Researcher: What surface does this minibinder cover on its target, a DNA-binding helix-turn-helix protein from Bacillota?

The target is MDVLERLRKLLQERGWSEYRLAQVSGLNESTISNIYRRNTLPTIPTLEAICKAFGITLSQFFAESDMVEMTPDVKELLDTWVSLTPEQKRIVLQVAKSYHQDI

The starting binder is GPEEDNRREIRQGLRDLATAVDVAYQEWKRAGETEEAERRFARAAIAAGDKYRELLRRVAERRRRQ

Predicted complex (target, then binder):
């Protein structure tokens, strides 16, 4: 598991800087920078504070790494989704929900 | 069906991961939160995560073999 990569992805998903993570978690910026320097798991209390700030559990933190990359179709869907306007996203969700509810 | 079976297997794998992490966490607390106990937690939690990702890889291969 690459702790830095996991942390970087979580920050990217939320649009947060390391400074923002420090603010939300209550951790010192130096504590955050030490994670990058060591490239190892932080202490368990530090990891708990980070997970709480992100709204995830410890188990969710360790589940993150998908050893199998997203399938090409899932990747294409996500890449397309991020480029959609809010109106376009609403339409895509309506279609997806119609299939999800039509069991 | 096969896809429902795949989803069930993944859900069980995630529960197994959560259990393993919780067990390791409780062991760390019981051991007095020492540096050695933190290393044991890290090894156990990382191994549990690796096992879950191996499960995801196997399911992905199965899905490709239509």
């Amino acid at each position: 598991m690459d702790v830095l990569e996991r942390l970087r992805k979580l920050l990217q998903e939320r649009g947060w800087s390391e400074y923002r993570l420090a603010q939300v978690s209550g951790l010192n910026e130096s504590t955050i920078s030490n994670i990058y320097r060591r490239n190892t798991l932080p202490t368990i209390p530090t990891l708990e504070a980070i997970c709480k700030a992100f709204g995830i559990t410890l188990s969710q933190f360790f589940a993150e790494s998908d050893m199998v990359e997203m399938t090409p179709d899932v990747k294409e869907l996500l890449d397309t989704w991020v480029s959609l306007t809010p109106e376009q996203k609403r339409i895509v969700l309506q279609v997806a929900k119609s299939y999800h509810q039509d069991i | 069906g096969p896809e429902e079976d795949n989803r069930r297997e993944i859900r069980q794998g995630l529960r197994d991961l959560a259990t393993a992490v919780d067990v390791a966490y409780q062991e760390w607390k019981r051991a007095g939160e020492t540096e050695e106990a933190e290393r044991r937690f890290a090894r156990a939690a990382i191994a549990a995560g690796d096992k879950y990702r191996e499960l995801l890889r196997r399911v992905a291969e199965r899905r490709r073999r239509q």

Modeller: Two binder helices cover a largely hydrophobic patch that includes target Ile44, Pro45, Leu58, Phe62 and Ala63. All structures and outcomes here are computed, with nothing measured in a lab.

Researcher: The first round changes binder Arg57 to Ala, in helix 2. The arginine has no consistent target contact. Does this damage binding?

Modeller: It does; predicted binding suffers badly, and the variant cannot be placed reliably. The contacts don't explain why.

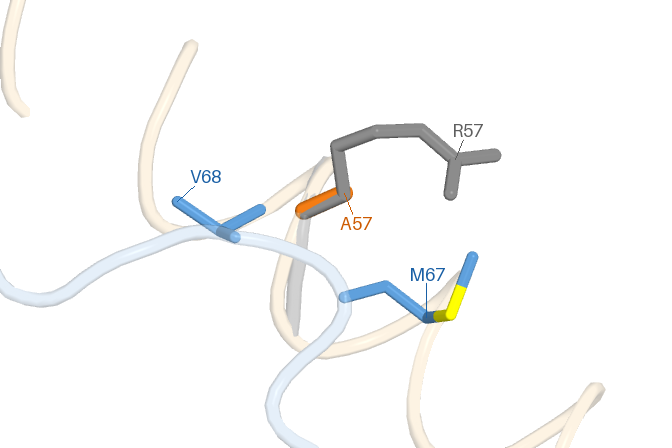
Arg57 to Ala, overlaid on the earlier pose near target Met67 and Val68, with the old side chain gray, the new one orange and target residues blue. The close-ups each come from a single predicted structure, whose polar contacts are dashed; some don't hold up in repeat predictions, and the text doesn't count them.

Researcher: Binder Phe41, in helix 2, rests against target Ile44 and Phe62. How does Phe41 to Ala affect recognition?

Modeller: Predicted recognition suffers greatly. No dependable pose remains, probably because a methyl group cannot fill the ring's space between those hydrophobic residues.

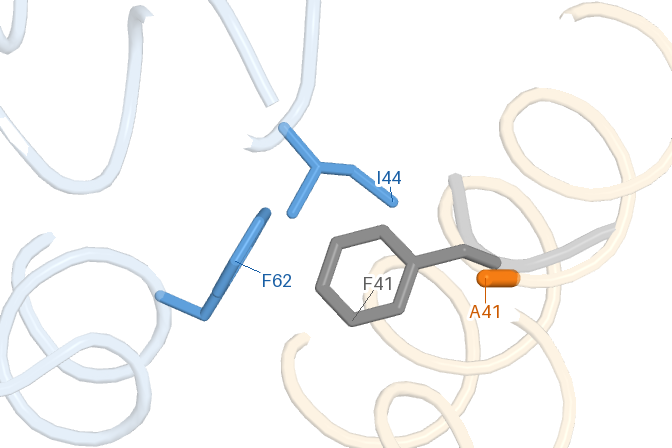
Phe41 to Ala, overlaid on the earlier pose beside target Ile44 and Phe62.

Researcher: At the same contact, is Phe41 to Met affinity-enhancing, affinity-reducing or neutral?

Modeller: Strongly affinity-reducing, in the prediction, again without a reliable pose. Methionine is hydrophobic but flexible, so the site may need the ring's bulk and flat shape.

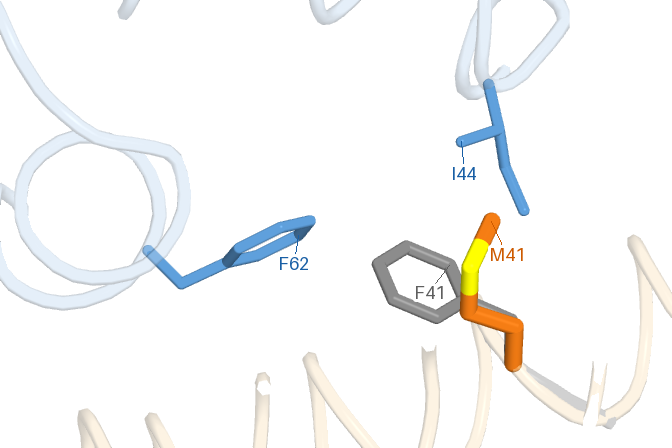
Phe41 to Met, overlaid on the earlier pose beside target Ile44 and Phe62.

Researcher: Binder Glu38, in helix 2, lies against target Thr43 and Ile44. Does Glu38 to Asp impair binding?

Modeller: Yes, modelled binding is impaired. Aspartate only grazes those residues. It keeps the charge but is one carbon shorter, suggesting that reach matters.

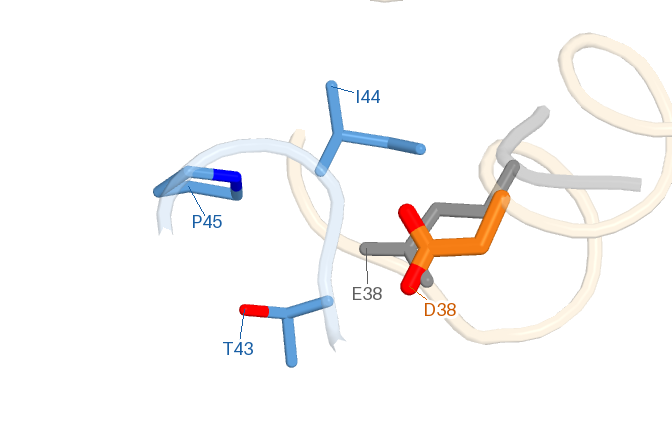
Glu38 to Asp, with target Thr43, Ile44 and Pro45.

Researcher: Binder Arg53, in helix 2, hydrogen-bonds to the backbone of target Phe62. Is Arg53 to Met better, worse or the same as the incumbent, our best design so far?

Modeller: Far worse in predicted binding, with no trustworthy placement. Methionine's side chain cannot donate a hydrogen bond, and this spot may need a polar group.

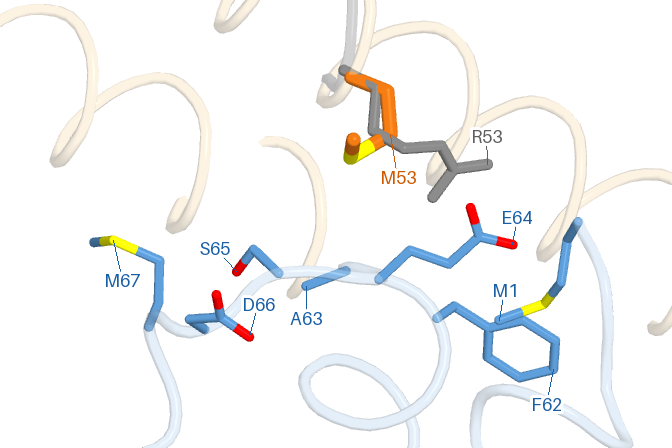
Arg53 to Met, with target Met1 and Phe62 through Met67.

Researcher: Binder Leu14, in helix 1, just brushes target Ala63. Does Leu14 to Asn make a stronger binder or a weaker one?

Modeller: A stronger one, as predicted by the model, and it becomes the incumbent. Asn14 has no lasting target contact, but binder Leu17 now meets target Ser59, and binder Arg53 meets target Ala63. The benefit may be indirect, through a small change in how the helices sit.

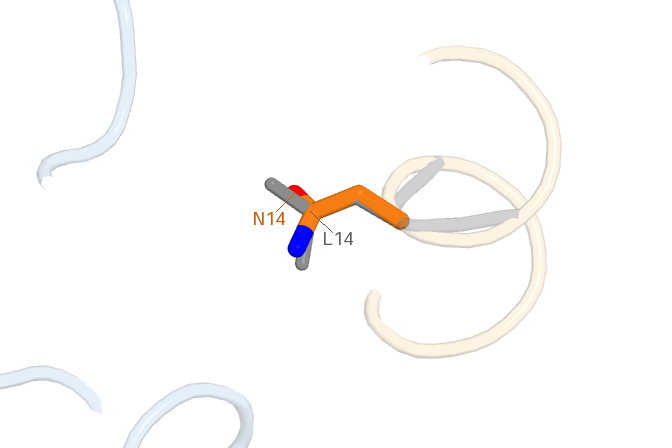
Leu14 to Asn, with the old binder overlaid on the new pose and no target residue near enough to draw.

Researcher: With Asn14 carried forward, the next round changes binder Val21 to Asn, in helix 1. The valine sits against target Leu58 and Ser59. Assess whether this damages binding.

Modeller: It does; computed binding falls sharply, and the pose becomes uncertain. Asparagine's polar amide lies close to the backbone, perhaps leaving too little hydrocarbon to cover target Leu58.

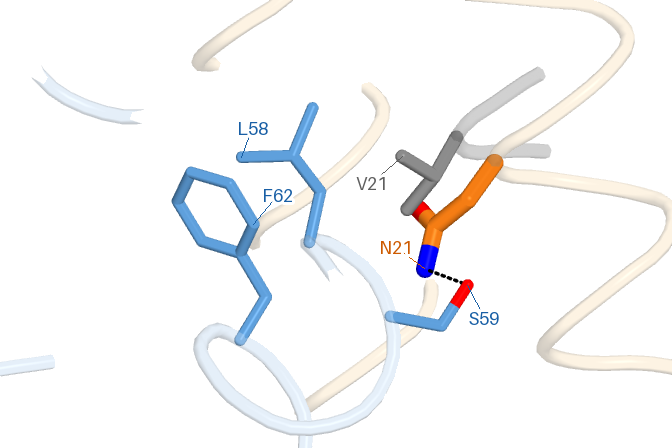
Val21 to Asn, with target Leu58, Ser59 and Phe62.

Researcher: Binder Ala42, in helix 2, scarcely reaches target Leu41. What does Ala42 to Tyr do to recognition?

Modeller: Predicted recognition improves greatly, making this the incumbent. The tyrosine nestles against target Val3, Leu41, Leu47 and Phe62 and hydrogen-bonds to the backbone of target Pro42. It probably fills a hydrophobic hollow that alanine leaves empty, while finding a partner for its hydroxyl.

Elsewhere, binder Glu38 and Asp50 gain hydrogen bonds to the target backbone at Ile44 and Met1, respectively. Binder Ile46 reaches target Val3, while binder Arg53 loses its contact with target Ala63.

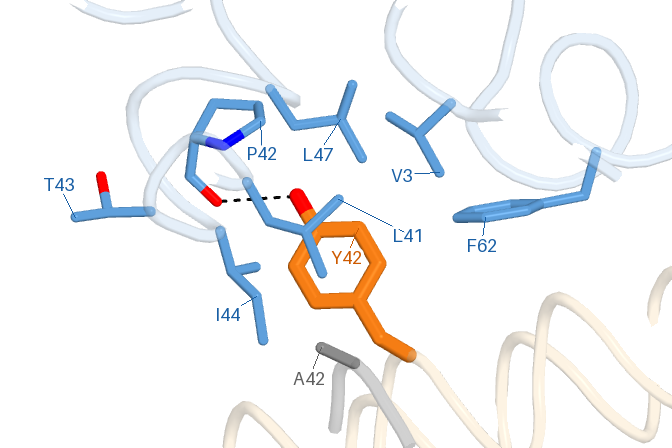
Ala42 to Tyr, with target Val3, Leu41 through Ile44, Leu47 and Phe62.

Researcher: The incumbent now carries Asn14 and Tyr42. Its Glu38 touches target Thr43 and Ile44 and bonds to the latter's backbone. Categorise Glu38 to Arg by its effect on affinity.

Modeller: Affinity-neutral in the prediction, so Glu38 stays. Arginine skims target Leu41 through Ile44 without that bond, while binder Tyr42 gains contact with target Ile44. Negative charge seems dispensable here, at least with Tyr42 present.

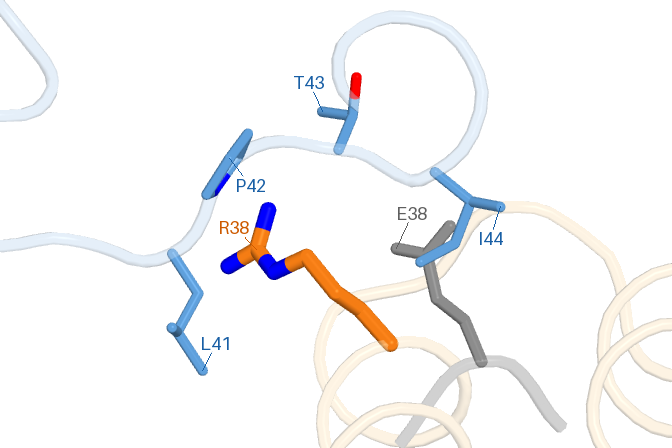
Glu38 to Arg, with target Leu41, Pro42, Thr43 and Ile44.

Researcher: In the incumbent, Arg53 bonds to the backbone of target Phe62 and also lies against target Glu64, forming a salt bridge. Does Arg53 to Lys impair binding?

Modeller: No; predicted binding is left intact, and the incumbent stands. Lysine loses the backbone bond but keeps the packing and salt bridge with Glu64, which may suffice.

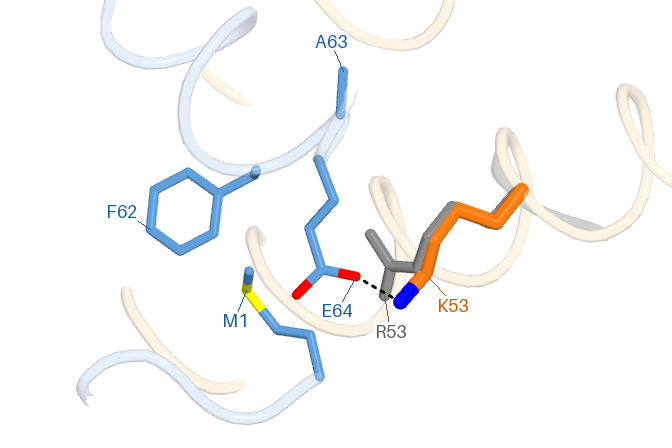
Arg53 to Lys, with target Met1, Phe62, Ala63 and Glu64.

Researcher: Arg53 to Asn removes the charge from that same contact. Is it better, worse or the same?

Modeller: About the same in modelled binding, so Arg53 stays. Asparagine hydrogen-bonds to the target backbone at Phe62 and Glu64 and touches Ala63 and Glu64. Either kind of polar contact seems to serve, although the methionine variant lacks Asn14 and Tyr42, which limits that comparison.

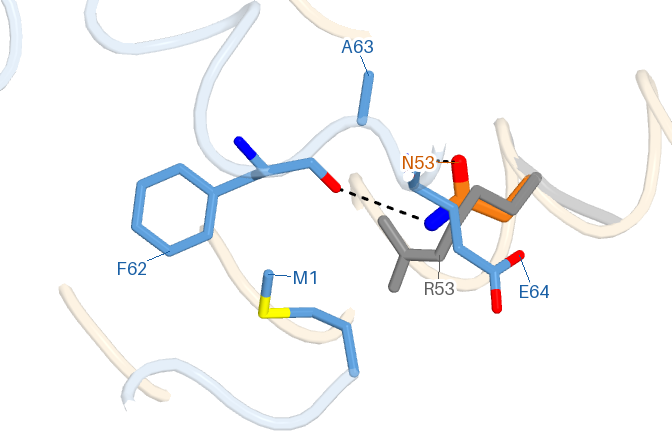
Arg53 to Asn, with the old binder overlaid on the new pose near target Met1 and Phe62 through Glu64.

Researcher: Binder Ile46, in helix 2, contacts target Met1, Val3 and Phe62. Is the Ile46 to Leu variant stronger or weaker than the incumbent?

Modeller: Neither; it is expected to bind equivalently and is not kept. Leucine retains Met1 and Phe62, but both it and binder Tyr42 lose target Val3, suggesting that contact is not essential.

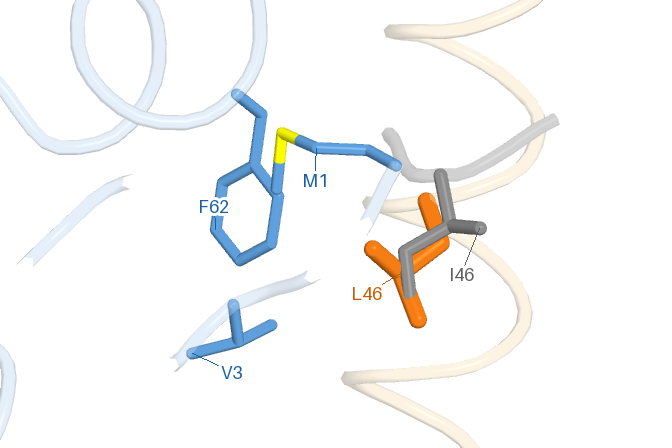
Ile46 to Leu, with target Met1, Val3 and Phe62.

Researcher: Ile46 to Gln puts a polar group among the same neighbours. Does that mutation damage binding?

Modeller: It doesn't; computed binding is stable, and Ile46 stays. Glutamine keeps the isoleucine's partners and adds a hydrogen bond to the backbone of target Met1. Its carbon stem probably supplies enough packing.

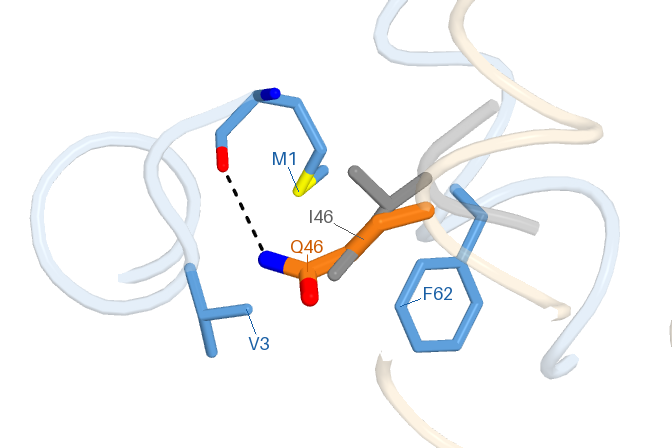
Ile46 to Gln, with target Met1, Val3 and Phe62.

Researcher: Binder Ala18, in helix 1, lightly touches target Ser59. How does Ala18 to Val affect recognition?

Modeller: Predicted recognition looks essentially the same, so Ala18 stays. Valine still only grazes Ser59, though binder Arg53 regains target Ala63. The extra bulk apparently finds little to rest on.

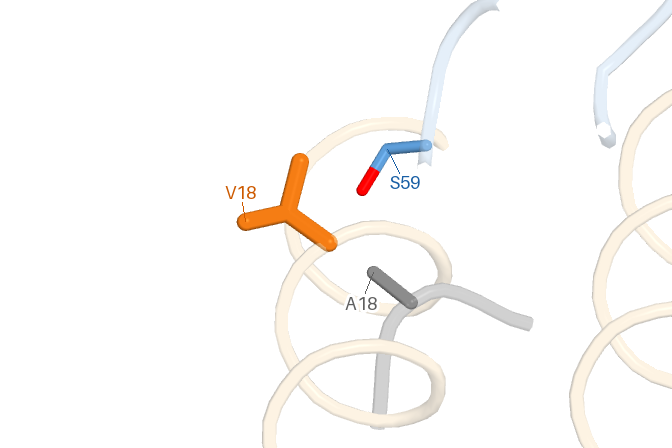
Ala18 to Val, with target Ser59.

Researcher: Binder Arg11, in helix 1, has no regular partner on the target. How would you categorise Arg11 to Lys?

Modeller: Affinity-neutral as modelled, and not carried forward. Lysine also lacks a regular partner, and keeping the charge probably leaves little changed.

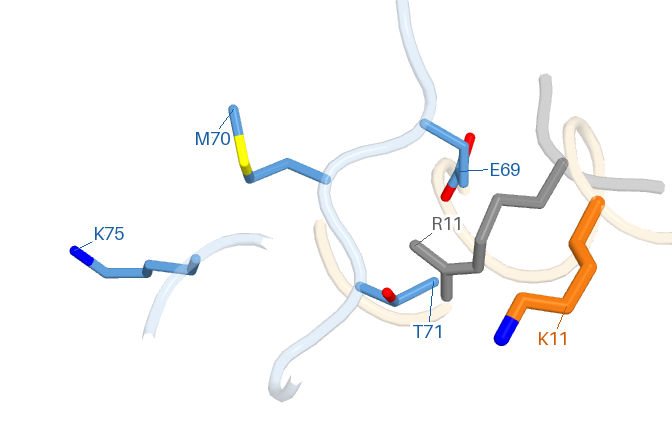
Arg11 to Lys, with target Glu69, Met70, Thr71 and Lys75.

Researcher: Binder Leu17, in helix 1, leans on target Ser59 and Ala63. Does Leu17 to Val impair binding?

Modeller: No; predicted binding holds level, and Leu17 stays. Valine keeps both contacts, so a smaller hydrophobic side chain seems sufficient.

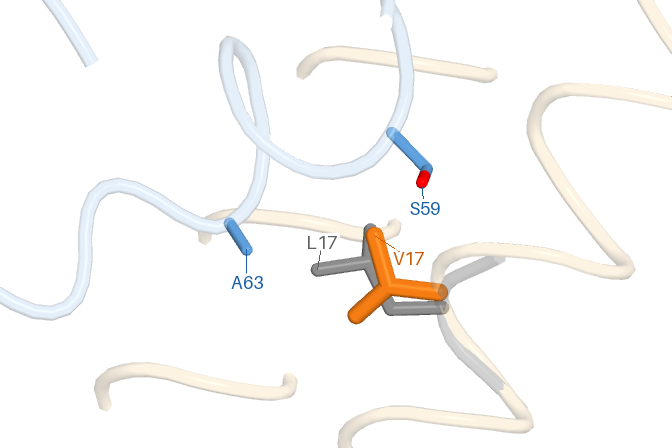
Leu17 to Val, with the old binder overlaid on the new pose beside target Ser59 and Ala63.

Researcher: Binder Val21 still meets target Leu58 and Ser59. Is Val21 to Glu better, worse or the same as the incumbent?

Modeller: About the same in predicted binding, so Val21 stays. Glutamate rests on Leu58 and hydrogen-bonds to Ser59. Binder Arg11 gains a salt bridge with target Glu69, and binder Asn14 and Leu17 reach target Met67. Being longer than asparagine, glutamate may offer both a packing stem and a polar tip, though Tyr42, absent from the asparagine variant, could also cushion the change.

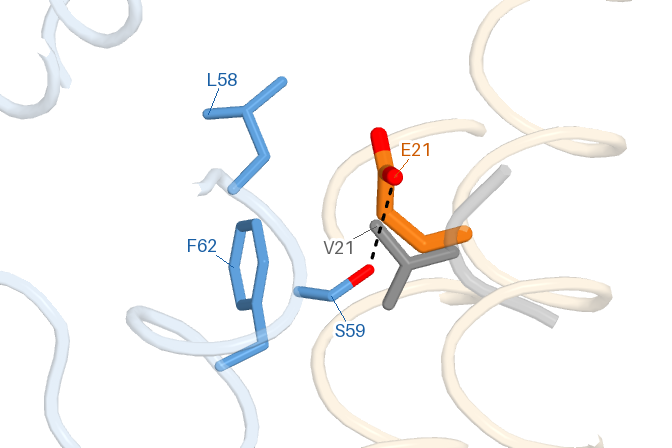
Val21 to Glu, with target Leu58, Ser59 and Phe62.

Researcher: Which design is best overall?

Modeller: The one combining Leu14 to Asn and Ala42 to Tyr. It ranks far above the start, with a confidently predicted interface.

Its sequence is GPEEDNRREIRQGNRDLATAVDVAYQEWKRAGETEEAERRFYRAAIAAGDKYRELLRRVAERRRRQ

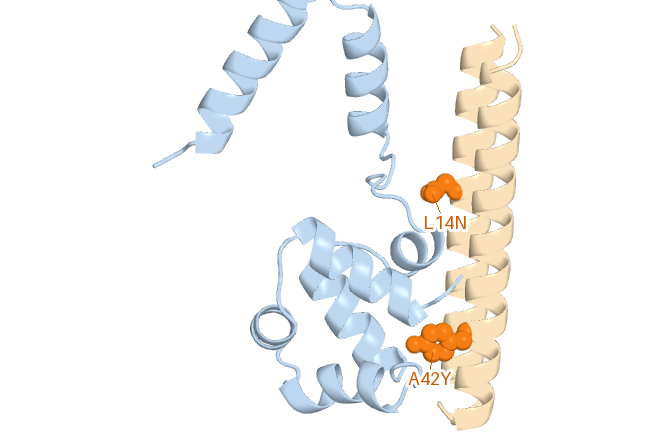
The final complex, with the target pale blue, the binder pale orange and the changed side chains, Asn14 and Tyr42, as orange spheres.

Researcher: What does this target want from a binder?

Modeller: The predictions favor an aromatic core: binder Phe41 against target Ile44 and Phe62, and binder Tyr42 reaching target Leu41, Leu47 and Phe62 while bonding to the backbone. Binder Tyr25, Trp28, Ala45 and Tyr52 extend the packing, with Tyr25 bonding to target Glu48 and binder Asp50 to target Met1, though no mutation tests them.

Around that core, they favor a long side chain at binder position 38, a polar hydrogen-bond donor at 53, and enough hydrocarbon for packing at 17, 21 and 46. They also prefer Asn14 and Arg57, although neither holds the target directly. They argue against losing the ring at 41 and, at least in designs without Tyr42, against aspartate at 38, asparagine at 21, methionine at 53 and alanine at 57.